# Designing a nanobody against a bacterial toxin-antitoxin protein

The target is the bacterial cytotoxic translational repressor of a toxin-antitoxin stability system.

Target sequence: MADNTLRLDLNSPVFQRDLFVLEKAEQTALLSTLKRLSTMSWPQVYADRGLKWEAIHSRQGPNGQRLYSFRASKVFRVLGYRDGPWLRILSLHADHDSAYH

Starting nanobody, numbered sequentially along the chain: QVQLVESGGGLVQPGGSLRLSCAASGFTDDIFAWGWFRQDPGKEREFVAALDGLFGTTAYADSVKGRFTISRDNAKNTLYLQMNNPKPEDTAVYYCARGSGLNIKRLRKNPDYWGQGTQVTVSS

Predicted starting complex, target first:
């Protein structure tokens, strides 16, 4: 059985607090990105050049999972990890890629 | 029992330098941001500088850019504020603060934990 469909876990209180302090335009950008992700398979996520999907090797997620960061807007990124079909969101963070600043 | 303990405050002359330290203990999360705030008597605390705990992204208040530098020592679990060329208006109690998650904007608005503060006085 192929389980290619990504599922989103948005339950983290840290993520929710991050979401609620964003300005309306940035909330819209974040939700647009999450909406697009919700229609993608995992191979599509890894190959998508707009997401700027990036593995984070310096830290591990809960239970040792690989952390990933991806772009939500020109100014911020999203930190999360894969848990089976789930993309579990942990936090937002500033975009450290100087190509956009 | 989590704790943030500031040190290094004191008297400094204008144009001199001073380094503040904030030792963190008891925290188990790796996904956080932390920084410095300051408060004059009778006024609200104001943001000074912050750094996210994973990527090291920094932010500074406009009033301190180019003069203050935030940094960290991961091995000592310690945050620093290097205060160069301080001015009399930098006189304040300086507080270390920390928040869950990497979002510095959220930290600026509502830190989860505070230290007890250290006094910095810039003489005239």
């Amino acid at each position: 059985m192929a389980d290619n469909t990504l599922r989103l876990d948005l339950n983290s209180p840290v993520f929710q607090r991050d979401l609620f302090v964003l300005e309306k335009a940035e909330q819209t950008a974040l939700l647009s990105t999450l909406k697009r992700l919700s229609t993608m398979s995992w191979p599509q996520v890894y190959a998508d050049r707009g997401l700027k999907w990036e593995a984070i090797h310096s830290r591990q997620g809960p239970n040792g999972q690989r952390l990933y960061s991806f772009r939500a807007s020109k100014v911020f990124r999203v930190l999360g990890y894969r848990d089976g079909p789930w993309l579990r969101i942990l936090s937002l963070h500033a975009d450290h890629d100087s190509a956009y600043h | 029992q989590v704790q943030l303990v500031e040190s290094g405050g004191g008297l400094v002359q204008p144009g001199g330098s001073l380094r503040l330290s904030c030792a963190a203990s008891g925290f188990t999360d790796d996904i956080f941001a932390w920084g410095w705030f300051r408060q004059d008597p009778g006024k609200e605390r104001e943001f000074v500088a912050a750094l996210d705990g994973l990527f090291g992204t920094t932010a500074y208040a406009d009033s301190v850019k180019g003069r203050f530098t935030i940094s960290r020592d991961n091995a000592k679990n310690t945050l620093y504020l290097q205060m160069n060329n301080p001015k009399p208006e930098d006189t304040a109690v300086y507080y270390c603060a920390r928040g869950s998650g990497l979002n510095i904007k959220r930290l600026r608005k509502n830190p989860d934990y505070w230290g007890q503060g250290t006094q910095v006085t810039v003489s005239s």

All structures and binding outcomes here are computed predictions, and none has been checked by experiment.

## CDR3 and CDR1

What does swapping G to Q at position 101, in the binder's CDR3, do?

Predicted binding is far weaker. G101 only grazes target V14 and S91, and with glutamine the nanobody cannot be placed reliably. There may be little room for a side chain here, or the loop may need glycine's flexibility.

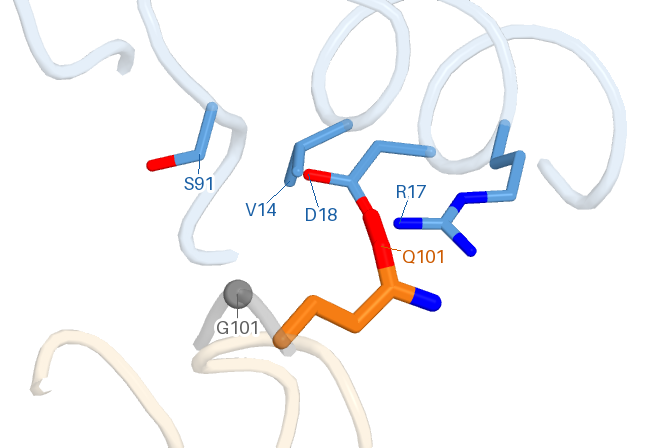
G to Q at position 101 is shown with target V14, R17, D18 and S91, the old residue in gray, the new in orange and the target's in blue. Dashes in these pictures mark polar contacts in a single prediction; the discussion ignores those that don't recur across predictions.

How does D to N at position 30, in CDR1, fare?

This candidate underperforms badly in silico. D30 rests against target R59, while the asparagine version has no dependable binding geometry. The two side chains are similar in shape, which suggests that the negative charge matters beside the arginine.

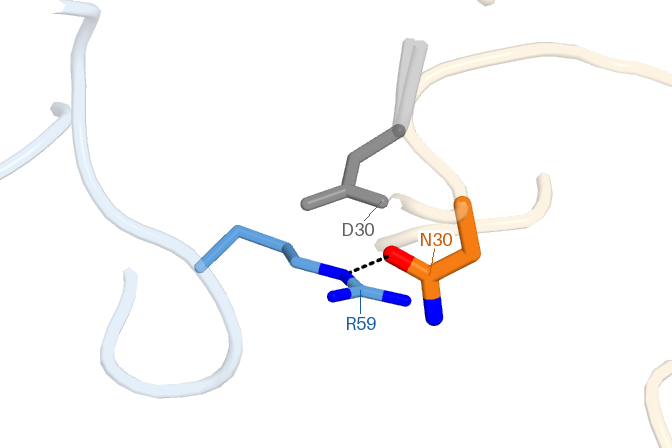
D to N at position 30 is shown with target R59.

## CDR2 and CDR3

What follows from G to D at position 53, in CDR2?

The candidate is a better predicted binder and becomes the parent sequence, on which further swaps are made. Glycine hardly reaches target R59, whereas aspartate forms a salt bridge and a backbone hydrogen bond with it. Binder D30 also trades its packing against R59 for a backbone hydrogen bond. Pairing the arginine's charge probably explains the gain.

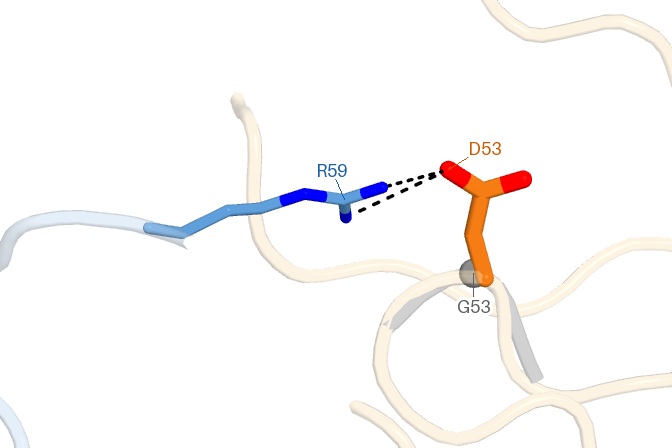
G to D at position 53 is shown with target R59.

Does D to W at position 112, in CDR3, help or hurt?

It is expected to hurt greatly. D112 forms a salt bridge with target R17, which a bulky, neutral tryptophan cannot reproduce. That loss may be part of why no convincing complex emerges.

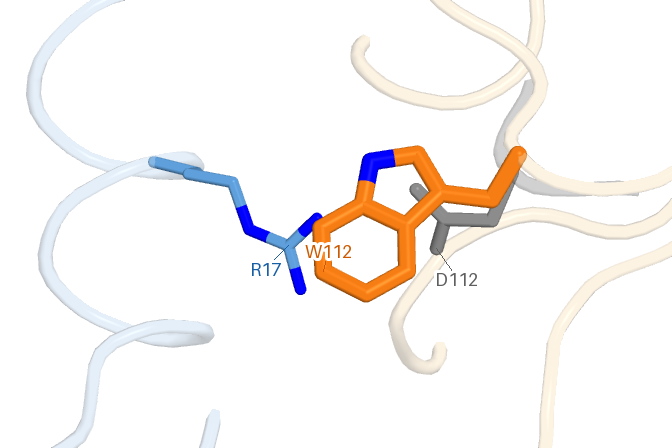
D to W at position 112 is overlaid on the parent's pose, with target R17.

What happens with L to T at position 54, in CDR2?

Predicted binding is weaker. Leucine lies against target I56, R59 and L79, but threonine keeps only R59. The shorter, more polar side chain seems to leave a hydrophobic patch uncovered. New contacts elsewhere, including a hydrogen bond from binder D52 to target H93, do not compensate.

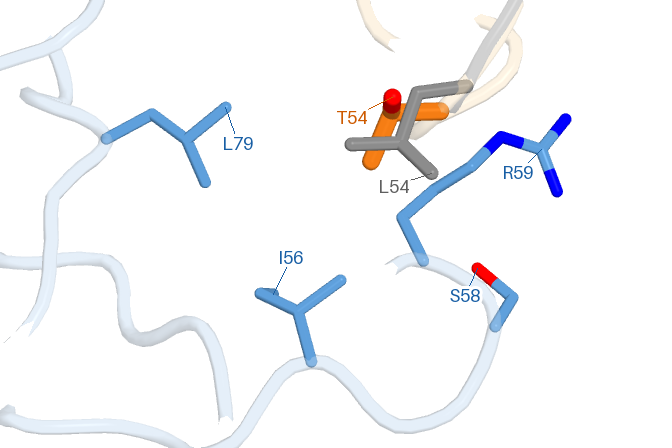
L to T at position 54 is shown with target I56, S58, R59 and L79.

And L to H at position 54?

This is a far poorer predicted binder, and its placement on the target is uncertain. A rigid, polar ring is probably a bad substitute for leucine against the aliphatic target residues I56 and L79.

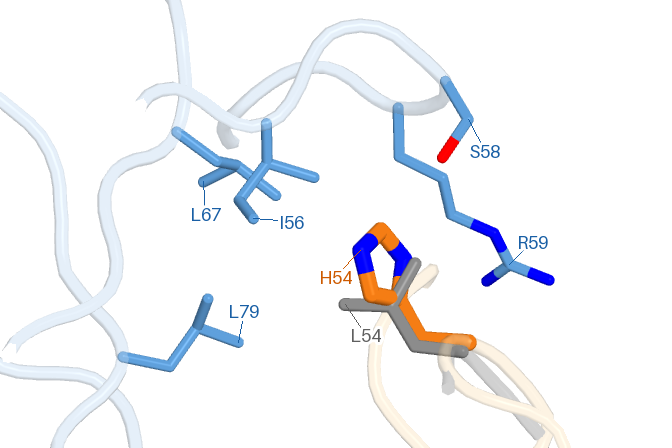
L to H at position 54 is shown with target I56, S58, R59, L67 and L79.

How does D to E at position 53 compare with the parent sequence?

It is expected to be a much weaker binder. Aspartate holds target R59 through both charge and backbone, while glutamate yields no trustworthy arrangement. Since the charge is unchanged, the extra length is the likely problem.

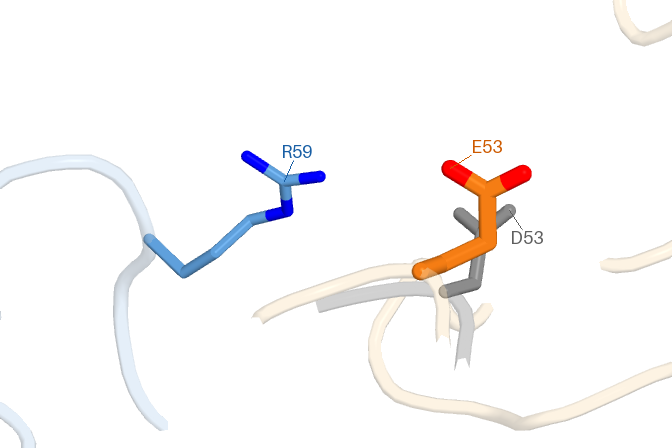
D to E at position 53 is shown with target R59.

What comes of G to K at position 101, in CDR3?

The candidate underperforms by a wide margin in silico. Glycine's light touch on target V14 and S91 gives way to a complex that cannot be modelled with confidence. As with glutamine, a long side chain may crowd the site or distort the loop.

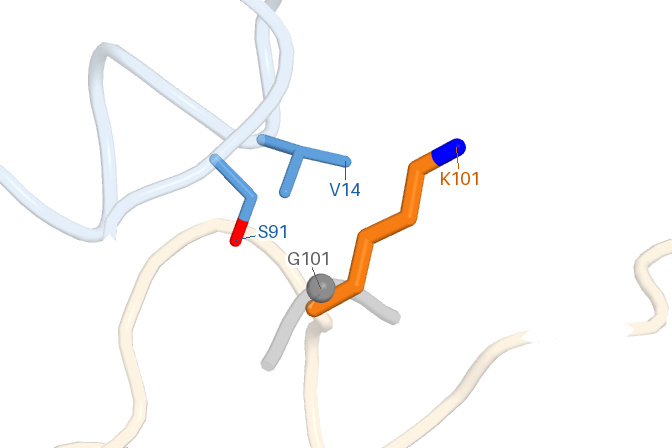
G to K at position 101 is overlaid on the parent's pose, with target V14 and S91.

What is the effect of F to Y at position 55, in CDR2?

The swap is expected to hurt. Tyrosine keeps phenylalanine's contacts with target I56 and H93 and adds H96, and CDR1 gains some packing too. However, binder L54 loses target L79, and binder R106 loses target V21. Accommodating the hydroxyl may shift the nanobody away from these hydrophobic residues.

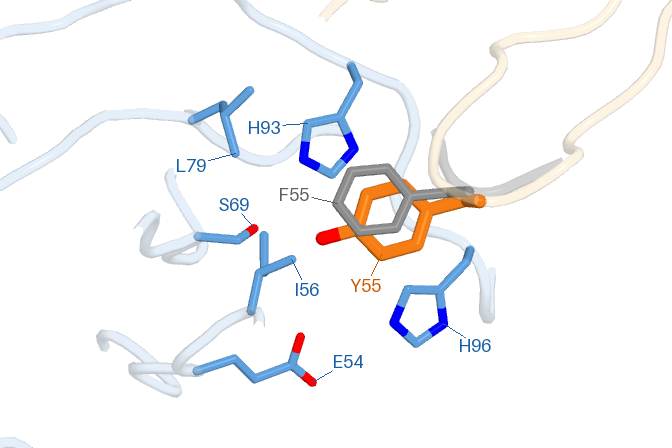
F to Y at position 55 is shown with target I56, L79, H93 and H96.

How does N to M at position 103, in CDR3, turn out?

Predicted binding is stronger, and this candidate becomes the parent sequence. Asparagine sits against target D18, and methionine keeps that contact while reaching target L22 and L92. The added hydrophobic packing appears to outweigh the losses: salt bridges from binder K105 to target E26 and from binder R106 to target D18, and binder K109's contact with target V21.

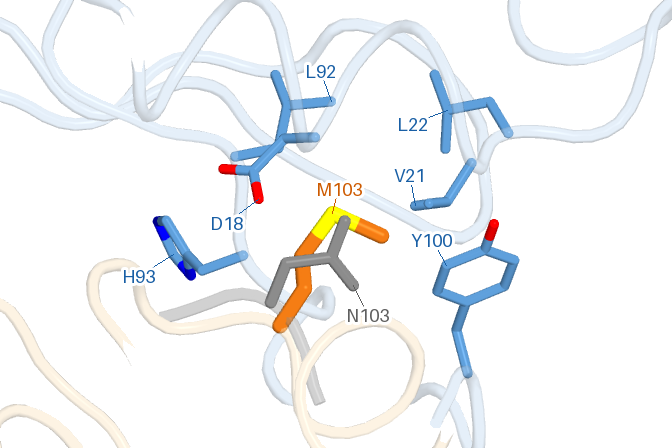
N to M at position 103 is shown with target D18, V21, L22, L92, H93 and Y100.

What does L to R at position 54, in CDR2, do?

It makes a far poorer predicted binder. In this parent, leucine nestles against target R59 and L79, and with arginine no reliable fit is found. A positive charge probably suits neither the neighboring arginine nor the hydrophobic surface.

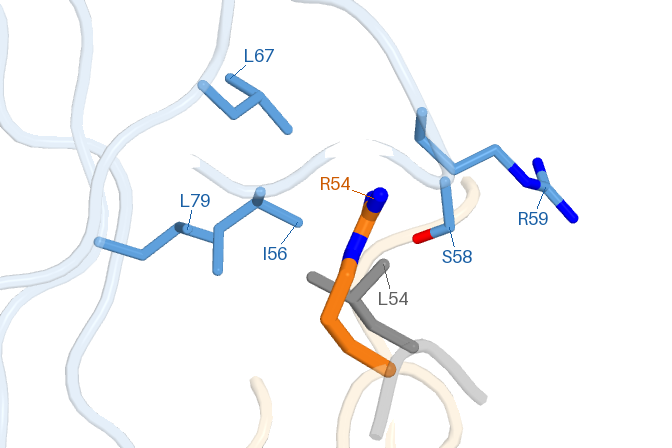
L to R at position 54 is shown with target I56, S58, R59, L67 and L79.

Does D to I at position 112, in CDR3, help or hurt?

It is expected to hurt. The salt bridge to target R17 disappears, and isoleucine finds no lasting contact. Binder K105 gains packing on target Y100 and binder R106 regains its salt bridge with target D18, but these do not make up the difference. Together with the tryptophan result, this points to a need for negative charge here.

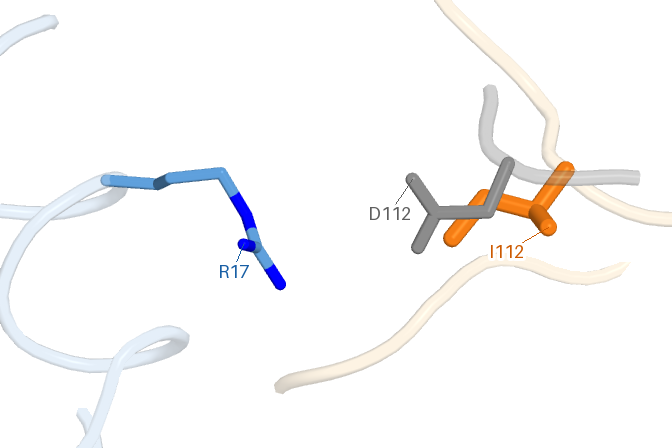
D to I at position 112 is shown with target R17.

Where does L to A at position 54 leave the design?

Predicted binding is much weaker. Leucine's packing against target R59 and L79 shrinks to a faint brush with S58 and R59. Alanine is nonpolar but small, so the position seems to require leucine's reach as well as its hydrophobicity.

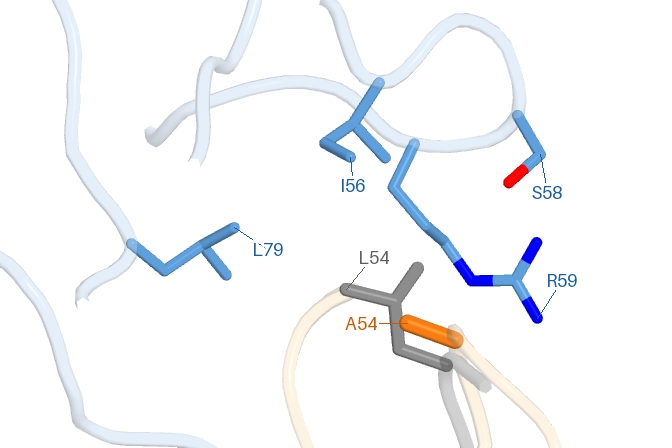
L to A at position 54 is shown with target I56, S58, R59 and L79.

## The CDR1 loop

What happens with D to G at position 30?

The candidate underperforms the parent sequence in silico. Glycine keeps the backbone hydrogen bond to target R59, but binder I31 loses contact with target L79. As with asparagine, removing the charge near R59 may be costly, and a looser loop could contribute. The contacts do not explain why asparagine, in an earlier parent, costs more.

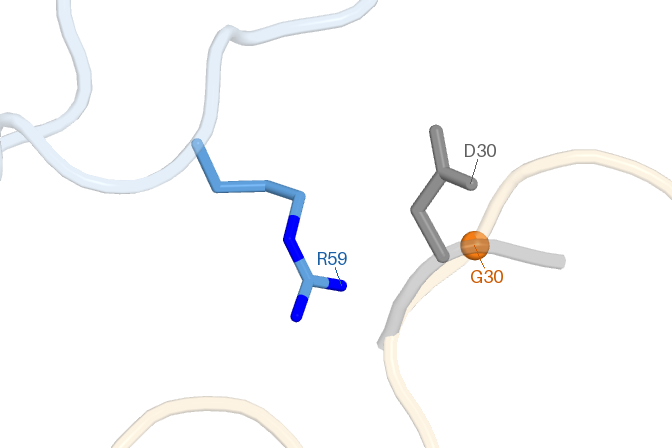
D to G at position 30 is shown with target R59.

## The CDR3 loop

How does L to G at position 102 fare?

It outperforms the parent sequence in silico and takes its place. Leucine leans on target H93, whereas glycine only skims L92 and H93. Binder D52 now hydrogen-bonds to H93, binder L54 packs against it, and binder I31 meets target R59, although binder M103 loses target L22. Removing the side chain may let CDR2 settle around the histidine.

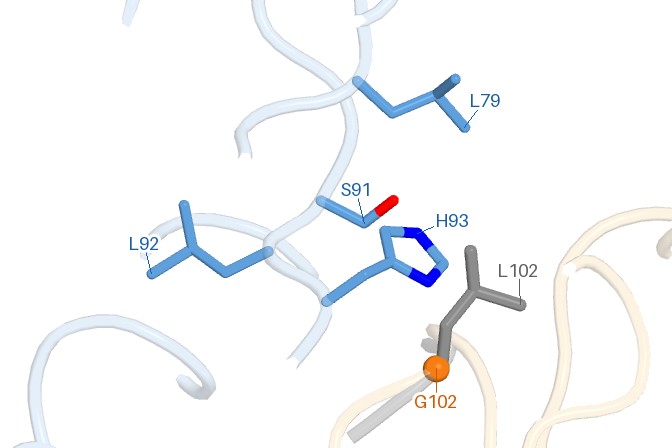
L to G at position 102 is shown with target L79, S91, L92 and H93.

What follows from I to L at position 104?

Predicted binding is about the same, so the parent sequence keeps isoleucine. Neither side chain touches the target consistently, which may explain the tolerance. Binder T57 and S100 pick up contacts with target D97 and V14, respectively, without clear benefit.

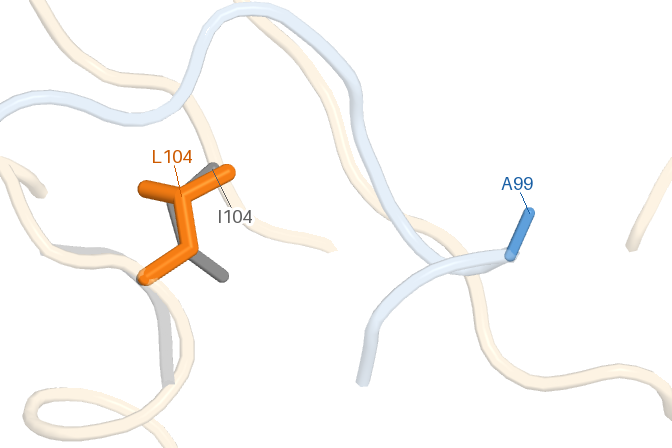
I to L at position 104 is shown with target A99.

## The whole interface

The best design carries G to D at position 53, L to G at position 102 and N to M at position 103. It is expected to be a far stronger binder than the starting nanobody, and its interface is modelled with confidence.

Final sequence: QVQLVESGGGLVQPGGSLRLSCAASGFTDDIFAWGWFRQDPGKEREFVAALDDLFGTTAYADSVKGRFTISRDNAKNTLYLQMNNPKPEDTAVYYCARGSGGMIKRLRKNPDYWGQGTQVTVSS

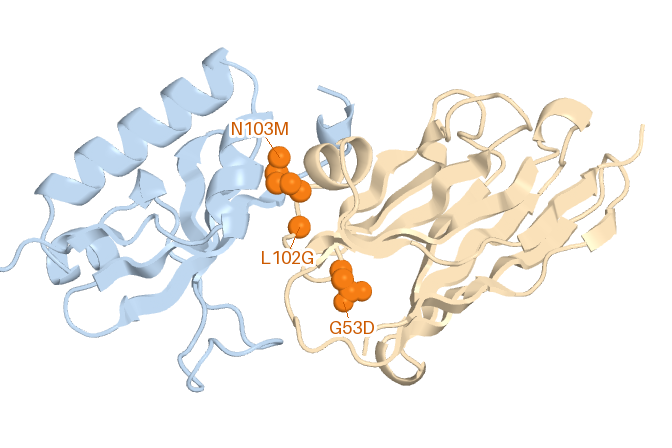
The final complex is shown with the target in pale blue, the binder in pale orange and the side chains that differ from the start as orange spheres.

The predictions favor acidic residues facing the target's arginines: binder D30 and D53 at R59, and binder D112 at R17. Neutral replacements at positions 30 and 112 weaken predicted binding, and at position 53 even glutamate appears too long.

They also favor well-fitted hydrophobic side chains. Binder I31, L54 and F55 together cover target I56, L79 and H93, while binder M103 lies against target D18, L92 and H93. Small, polar or positive residues at position 54 are disfavored, as is tyrosine at position 55. Binder K105 and R106 add contacts around target R17, V21 and E23, though no swap tests them.

Finally, the predictions favor glycine at binder positions 101 and 102. Long side chains are best avoided at both, where open space seems to let the neighboring loops fit the target.